# Substitutions in a minibinder against an RNase III domain-containing protein

The target was an RNase III domain-containing protein from Verrucomicrobiota.

Target sequence, possibly a single domain: MKVDEVALTKEREEAWIGDAVLALYVREWILARGEGLDGEAFIRFTSNDFLRLHGNPTSVEAEIGRVYQDNDLQAGFDWIETNLLPRFLNREKQLAARDKAGRKKKR

Starting minibinder: SEESKKLYLKIQKALREAKKKVREIRANPGNFSEAERQAVLAELRKLLKITEAEIARIKAKPNPSDDDDVMIEMFKPQAAKARIAISRIS

Co-folded model of the target and the binder:
Amino acid sequence: MKVDEVALTKEREEAWIGDAVLALYVREWILARGEGLDGEAFIRFTSNDFLRLHGNPTSVEAEIGRVYQDNDLQAGFDWIETNLLPRFLNREKQLAARDKAGRKKKR
Amino acid sequence: SEESKKLYLKIQKALREAKKKVREIRANPGNFSEAERQAVLAELRKLLKITEAEIARIKAKPNPSDDDDVMIEMFKPQAAKARIAISRIS
Repeated sequence: MKVDEVALTKEREEAWIGDAVLALYVREWILARGEGLDGEAFIRFTSNDFLRLHGNPTSVEAEIGRVYQDNDLQAGFDWIETNLLPRFLNREKQLAARDKAGRKKKR
Repeated sequence: SEESKKLYLKIQKALREAKKKVREIRANPGNFSEAERQAVLAELRKLLKITEAEIARIKAKPNPSDDDDVMIEMFKPQAAKARIAISRIS
């Protein structure tokens, strides 16, 4: 197995762990908003479409996994909150503004 | 603003530390005095007050930016987490 293949396997394993950390963070964040269960917000936050705004989705999740494994769960949550949450909130605001603008232009 | 972001991170760290104490108190209540429990409650109530004050300060701005709107939405869950933590050991 070439070095690149070993690195890709390790990254996928890290992303496997990071996926769970991200899912837990987002579920707790949704509940903390006080607006109840929101499965659609969960899907949007954890989607590859959103993660691509930060980087390659597998690599983003692998970074979260490495942070968790090298430190603890709270470090993983802090990474997400610092690096992903502001981007998600900004994207949600932009999508809401675009939808509102489209409605105003409709007859 | 940069000042709001610094405050957010400071509250985030303090809230995480206070929540660890909440988990410890709930798991082993006999290991904590009433004074220790009240100290954790006082810290949580302080963090909630600071968080709510910052939300109110930002909402009071005459021309809020998009960044201001994002910061309000970041602070709201922090306030909720503080309230939940308070209820868990009240």

Every structure and outcome here was computed, and none was measured.

## Step 1: Q12L

Leucine replaced Q12 in the binder's first helix, which had hydrogen-bonded to target E81. Predicted affinity fell, and the substitution was dropped. The variant could not be placed reliably on the target, though leucine's inability to hydrogen-bond was a plausible cause.

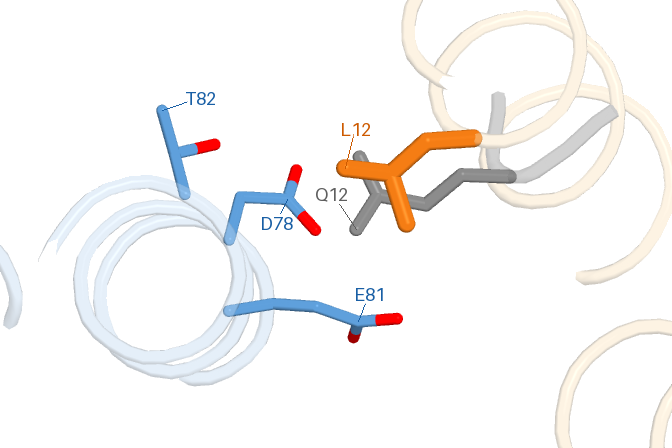
Q12L beside target D78, E81 and T82, with the old side chain gray, the new one orange and target residues blue. These views use one predicted model apiece and draw its polar contacts as dashes; the description keeps to bonds found in a majority of the models.

## Step 2: P77M, A80E and K81I

These substitutions lay in the binder's third helix, where P77 had rested against target W29 and A32, A80 against A32, and K81 had formed a salt bridge with target E81. The variant was a poorer predicted binder than the start. Its position was uncertain, and no single substitution could be blamed.

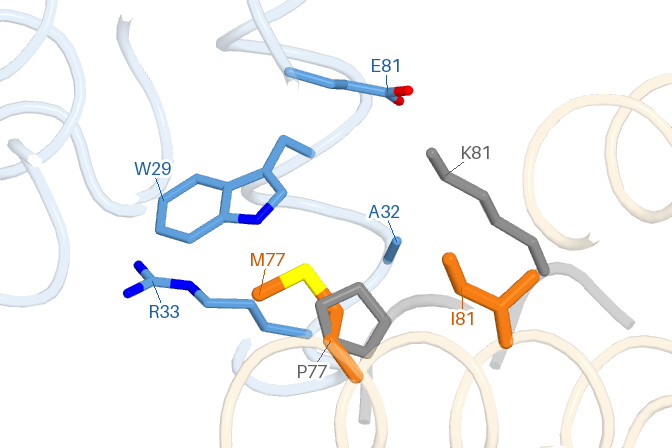
P77M and K81I near target W29, A32, R33 and E81.

## Step 3: Q12V, D69P and E73Y

Binder Q12 had hydrogen-bonded to target E81, while in helix 3, D69 had paired with target K93 and E73 had leaned on target L89. The combination was predicted to impair binding. No dependable complex emerged; lost polar contacts or proline's disruption of the helix could have contributed.

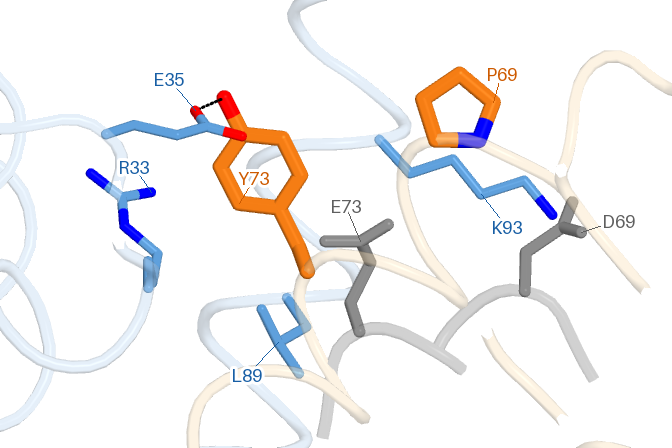
E73Y and D69P with target R33, E35, L89 and K93.

## Step 4: R16N, Q78M and K81L

In helix 1, binder R16 had touched target Q74 and formed a salt bridge with D78. Binder Q78 had grazed target E81, the charge partner of K81. This variant came out behind the start in the prediction. Its binding mode was unresolved, but removing positive charges opposite acidic residues may have hurt.

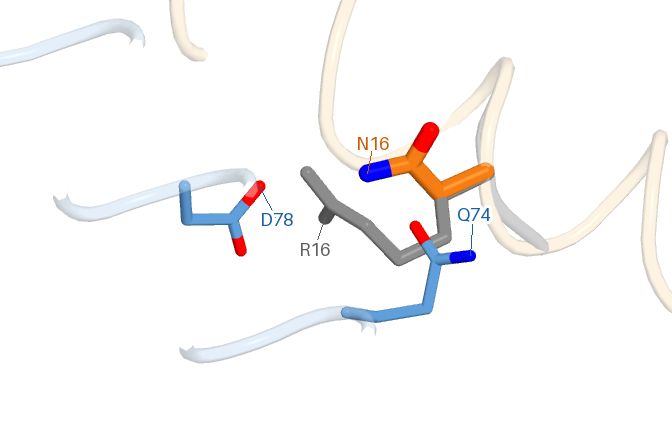
R16N near target Q74 and D78, with the variant overlaid on the earlier design's pose.

## Step 5: K81Y

Tyrosine took the place of binder K81, removing its salt bridge to target E81. Predicted affinity rose, making this the best design so far. Y81 lay against target A32, and binder Q78 took over from Q12 in hydrogen-bonding to E81. The ring probably added nonpolar contact while the acid kept polar partners.

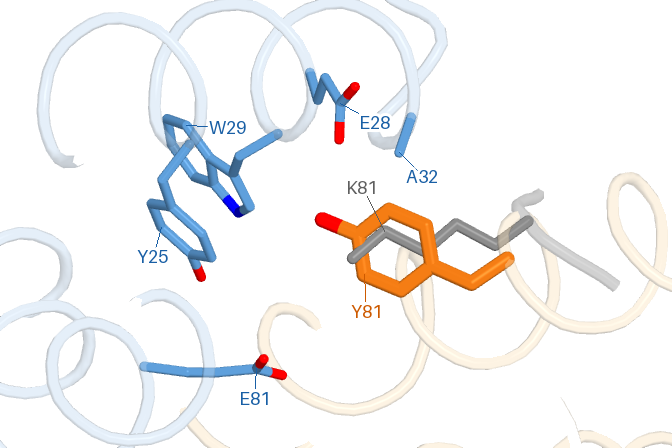
K81Y among target Y25, E28, W29, A32 and E81.

## Step 6: R16N

On the Y81 design, asparagine replaced binder R16, which had reached target Q74 and paired with D78. The substitution was predicted to be severely damaging. The model gave no trustworthy arrangement, but helix 1 had presumably depended on a positive partner for D78, which asparagine could not supply.

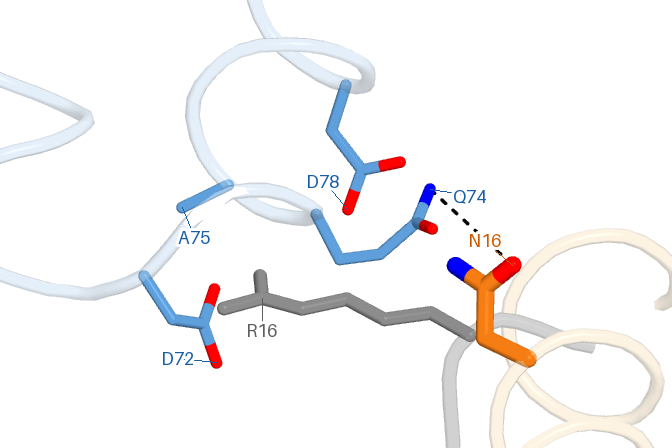
R16N facing target D72, Q74, A75 and D78.

## Step 7: L7F, Q12R and K19E

In binder helix 1, L7 had made no lasting target contact, Q12 had brushed target D78, E81 and T82, and K19 had just reached Q74. The variant was a poorer predicted binder. R12 hydrogen-bonded to target T82, F7 and E19 added no contacts, and binder Y8 lost its packing against target E81. That loss, or the new acid near an acidic surface, may have outweighed the hydrogen bond.

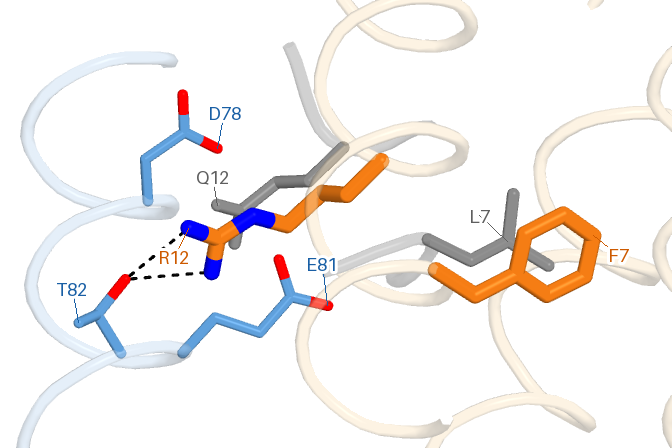
Q12R and L7F with target D78, E81 and T82.

## Step 8: P77Y

Binder P77, which had sat against target W29, became tyrosine. Predicted affinity fell steeply, and K81Y remained the only retained substitution. The modelled complex was too uncertain to show why; perhaps the interface, as then arranged, could not accommodate the larger ring.

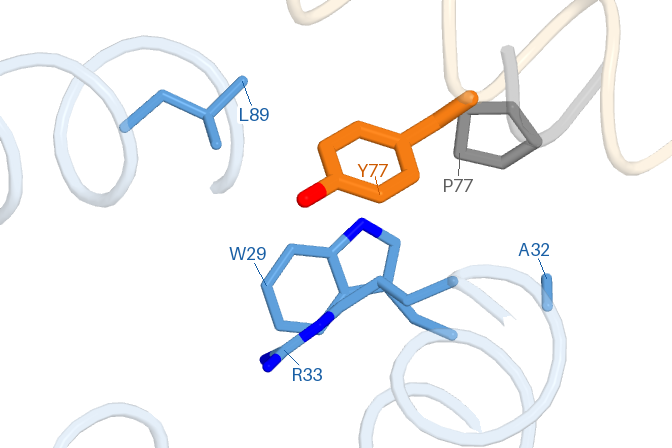
P77Y beside target W29, A32, R33 and L89.

## Step 9: Y81D

Aspartate replaced binder Y81, whose ring had covered target A32. The variant came out far behind in the prediction. It had no reliable placement, but a negative charge near target E28 and E81 would be expected to repel them, unlike tyrosine or lysine.

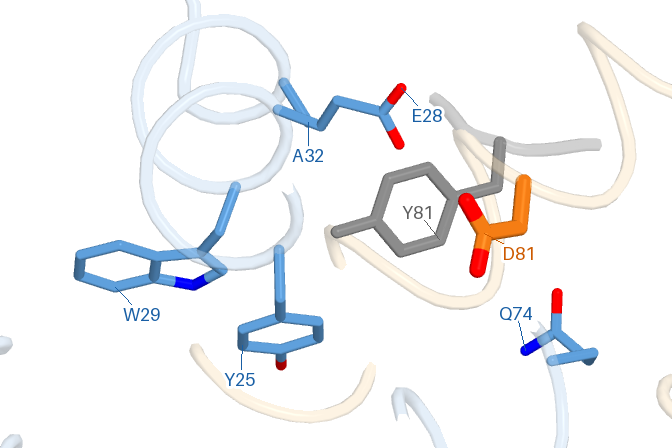
Y81D with target Y25, E28, W29 and A32.

## Step 10: R16S, M74I and Y81G

Binder R16 had engaged target Q74 and D78, M74 in helix 3 had nestled against target L85, P86 and L89, and Y81 had touched A32. Together the substitutions were predicted to impair binding greatly. New contacts could not be assigned. The lost charge, the branched isoleucine and the helix-weakening glycine were all possible causes.

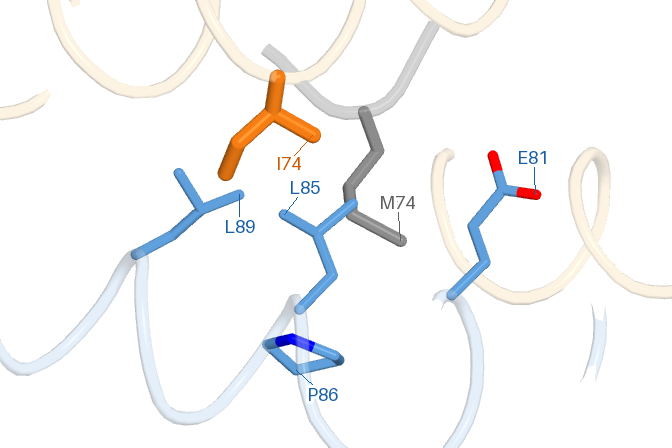
M74I near target E81, L85, P86 and L89.

## Step 11: Q12R, R16N and P77Y

In the Y81 design, binder Q12 had only skimmed target D78, E81 and T82, R16 had held Q74 and D78, and P77 had met W29. The combination was predicted to be advantageous, and all three substitutions joined Y81 in the best design so far.

R12 lay along target D78, formed salt bridges with D78 and E81, and hydrogen-bonded to T82 and the D78 backbone. N16 hydrogen-bonded to target Q74 and D78, and Y77 contacted target W29, R33 and L89. Binder V70 gained target P86 and I84 gained A32, while binder D66 lost its packing on K93 and Q78 its bond to E81.

R16N and P77Y had each been very damaging alone in the predictions. R12 plausibly took over as the positive partner of D78, making the shorter N16 useful and perhaps positioning the binder to admit Y77.

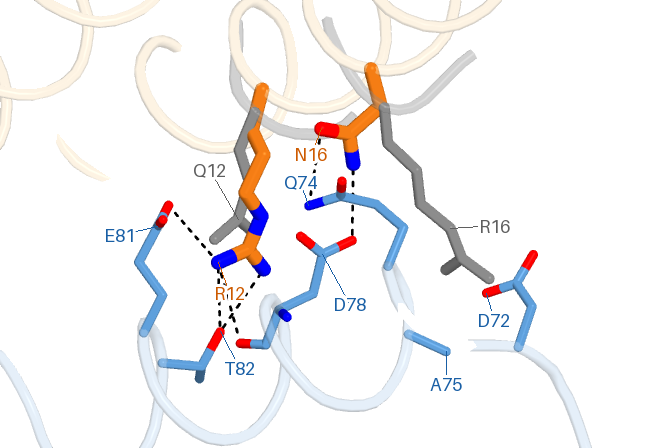
Q12R and R16N opposite target Q74, D78, E81 and T82.

## Step 12: R12N

Asparagine replaced binder R12, which had linked target D78, E81 and T82. The result was a much poorer predicted binder. N12 kept only a hydrogen bond to D78, suggesting that arginine's reach and charge mattered once position 16 was neutral.

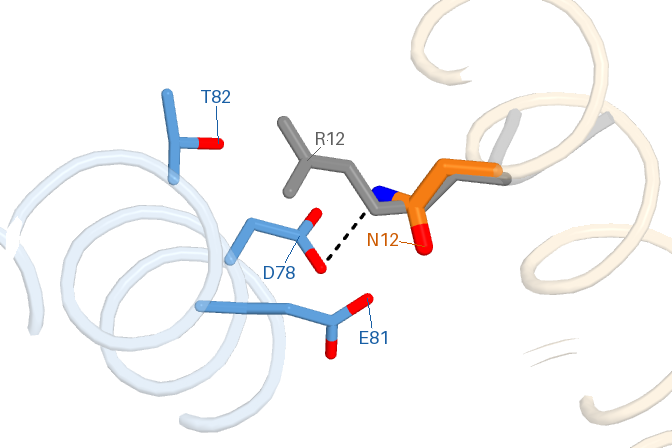
R12N beside target D78, E81 and T82.

## Step 13: Y77S

Binder Y77, which had spread across target W29, R33 and L89, became serine. This variant came out ahead in the prediction and was carried forward. S77 hydrogen-bonded to target W29. In this setting, with Y81 a helical turn away, a small polar residue may have fitted more easily than a second ring.

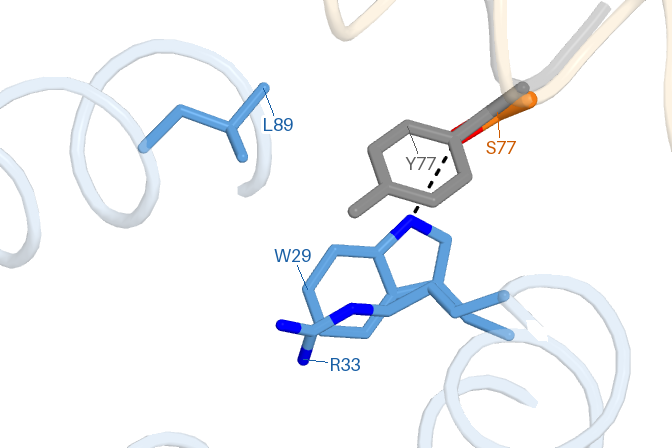
Y77S near target W29, R33 and L89.

## Step 14: R12K, N16R and V70I

Binder R12 had engaged target D78, E81 and T82, N16 had hydrogen-bonded to Q74 and D78, and V70 in helix 3 had touched target P86, L89 and N90. Predicted affinity fell sharply. K12 kept the salt bridges, R16 paired with D78, and I70 matched valine's contacts. The hydrogen bonds from positions 12 and 16 disappeared, however, suggesting that charge alone could not replace their geometry.

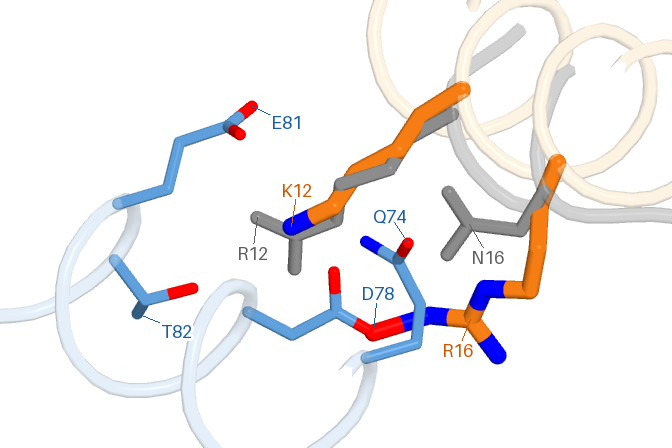
R12K and N16R facing target Q74, D78, E81 and T82.

## Step 15: Y81K

In the S77 design, binder Y81, which had rested on target A32, reverted to lysine. This was predicted to impair binding and was not kept. K81 and Q78 both engaged target E81, but S77 lost its hydrogen bond to W29. The gains apparently did not repay the loss of that bond and of the ring's packing.

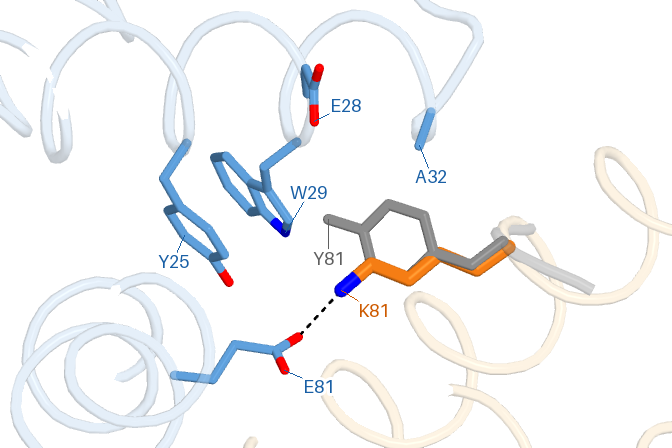
Y81K among target Y25, E28, W29, A32 and E81.

## Step 16: K59E, S77Y and Y81K

Binder K59, in helix 2, had made no stable target contact; S77 had hydrogen-bonded to target W29, and Y81 had touched A32. The variant was a better predicted binder and became the best design so far.

Y77 now lay against target Y25, W29, A32 and E81. Target E81 also gained a salt bridge from binder K81, a hydrogen bond from Q78 and packing from M74, while losing its salt bridge to R12. Steps 13 and 15 had disfavored Y77 and K81 separately, so removing the ring at 81 may have let Y77 settle into a better site. E59 remained off the interface, though a longer-range charge effect could not be excluded.

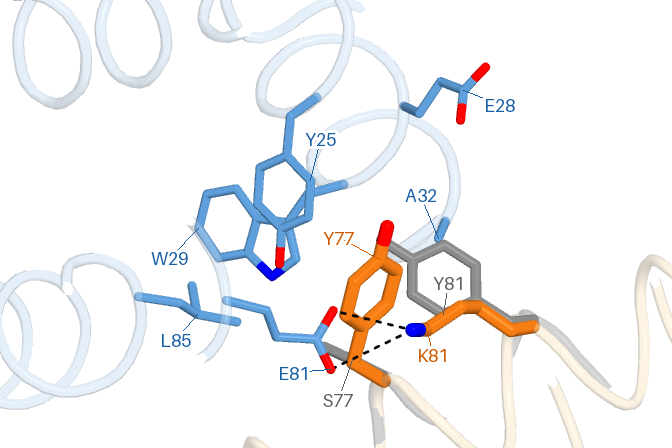
S77Y and Y81K with target Y25, W29, A32 and E81.

## Step 17: V70I, Y77F and Q78L

Binder V70 had contacted target P86, L89 and N90, Y77 had met Y25, W29, A32 and E81, and Q78 had hydrogen-bonded to E81. The set was predicted to be damaging. I70 and F77 kept those contacts, with F77 adding target L85, but L78 hardly reached E81. Binder M74 lost contact with E81, and I84 with A32. Stripping polar groups from around the acid was a likely cost, though no substitution was tested alone.

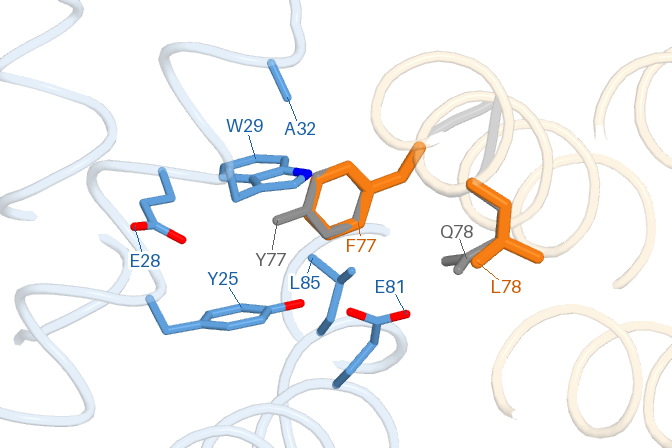
Y77F and Q78L near target Y25, W29, A32, E81 and L85.

## Step 18: Y77Q

Glutamine replaced binder Y77 in its site among target Y25, W29, A32 and E81. The variant came out far behind in the prediction. Q77 touched only W29, hydrogen-bonding to its backbone. Binder R12 regained its salt bridge to E81, while M74 lost that neighbor. A flexible amide probably could not fill the space the ring had occupied.

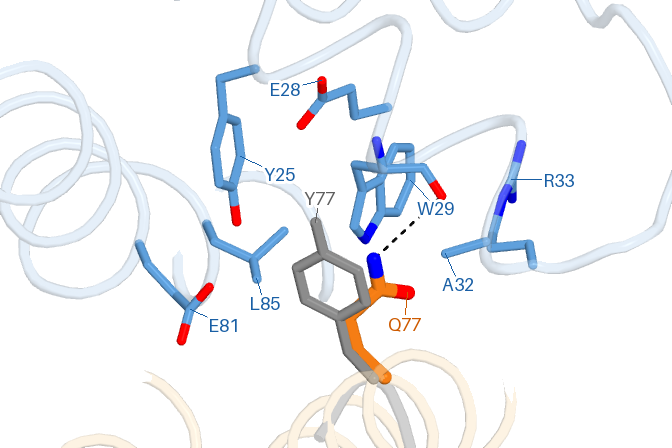
Y77Q beside target Y25, W29, A32 and E81.

## Step 19: D69W

Binder D69, which had lain against target K93 and formed a salt bridge with it, became tryptophan. The substitution was predicted to be tolerated, with no clear gain, so D69 stayed. W69 still touched K93, and contact between the ring and the lysine may have offset the lost charge pair.

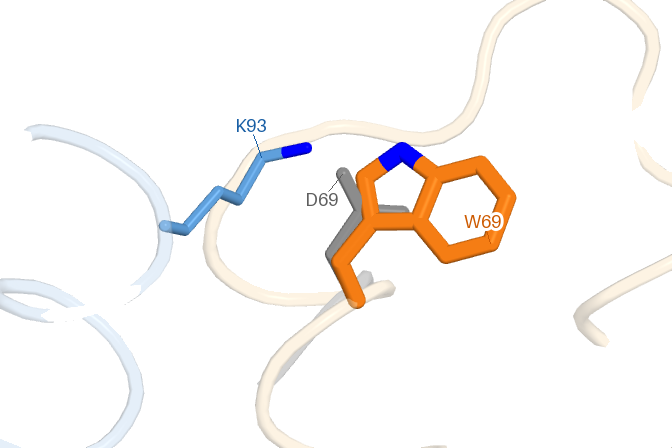
D69W next to target K93.

## The final design: Q12R, R16N, K59E and P77Y

The design from step 16 was the best overall, a far better predicted binder than the start, with a confidently modelled interface. Binder position 81 had returned to its original lysine.

Final sequence: SEESKKLYLKIRKALNEAKKKVREIRANPGNFSEAERQAVLAELRKLLKITEAEIARIEAKPNPSDDDDVMIEMFKYQAAKARIAISRIS

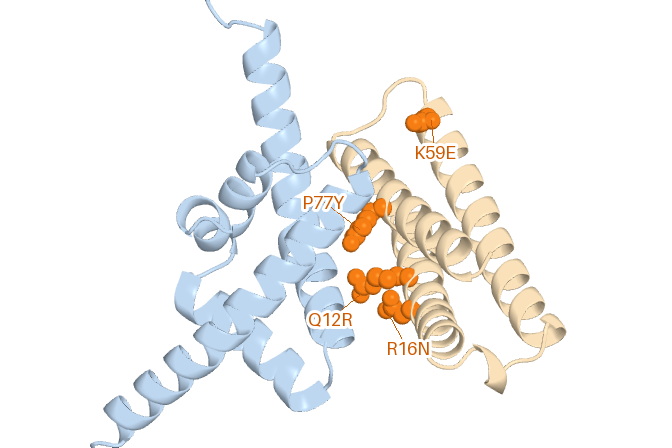
The final complex, with the target pale blue, the binder pale orange and side chains that differ from the start as orange spheres.

## What the predictions favored

On binder helix 1, the predictions favored a positive partner for target D78, supported by hydrogen bonds. The best arrangement was R12, reaching D78 and T82, with N16 bonded to Q74 and D78. Binder Y8 added packing and a hydrogen bond at target E81.

On helix 3, binder positions 77 and 81 appeared to act as a pair, preferring one aromatic ring between them. S77 with Y81 did well, and the best design, which also carried E59, had Y77 against target Y25, W29 and A32, with K81 and Q78 as polar partners for E81. Nonpolar binder V70 and M74 covered the target's L85, P86 and L89, while A80 and I84 met A32, although none of these was varied alone. Binder position 69 accepted either aspartate or tryptophan opposite target K93.

The predictions argued against leaving both binder positions 12 and 16 neutral, placing aspartate at 81, or exchanging Y77 for glutamine beside K81. Variants that put aliphatic residues in place of the polar partners of target E81 also fell behind. Positions 12 and 16, like 77 and 81, were best judged together, since substitutions predicted to be damaging alone ended up in the best design.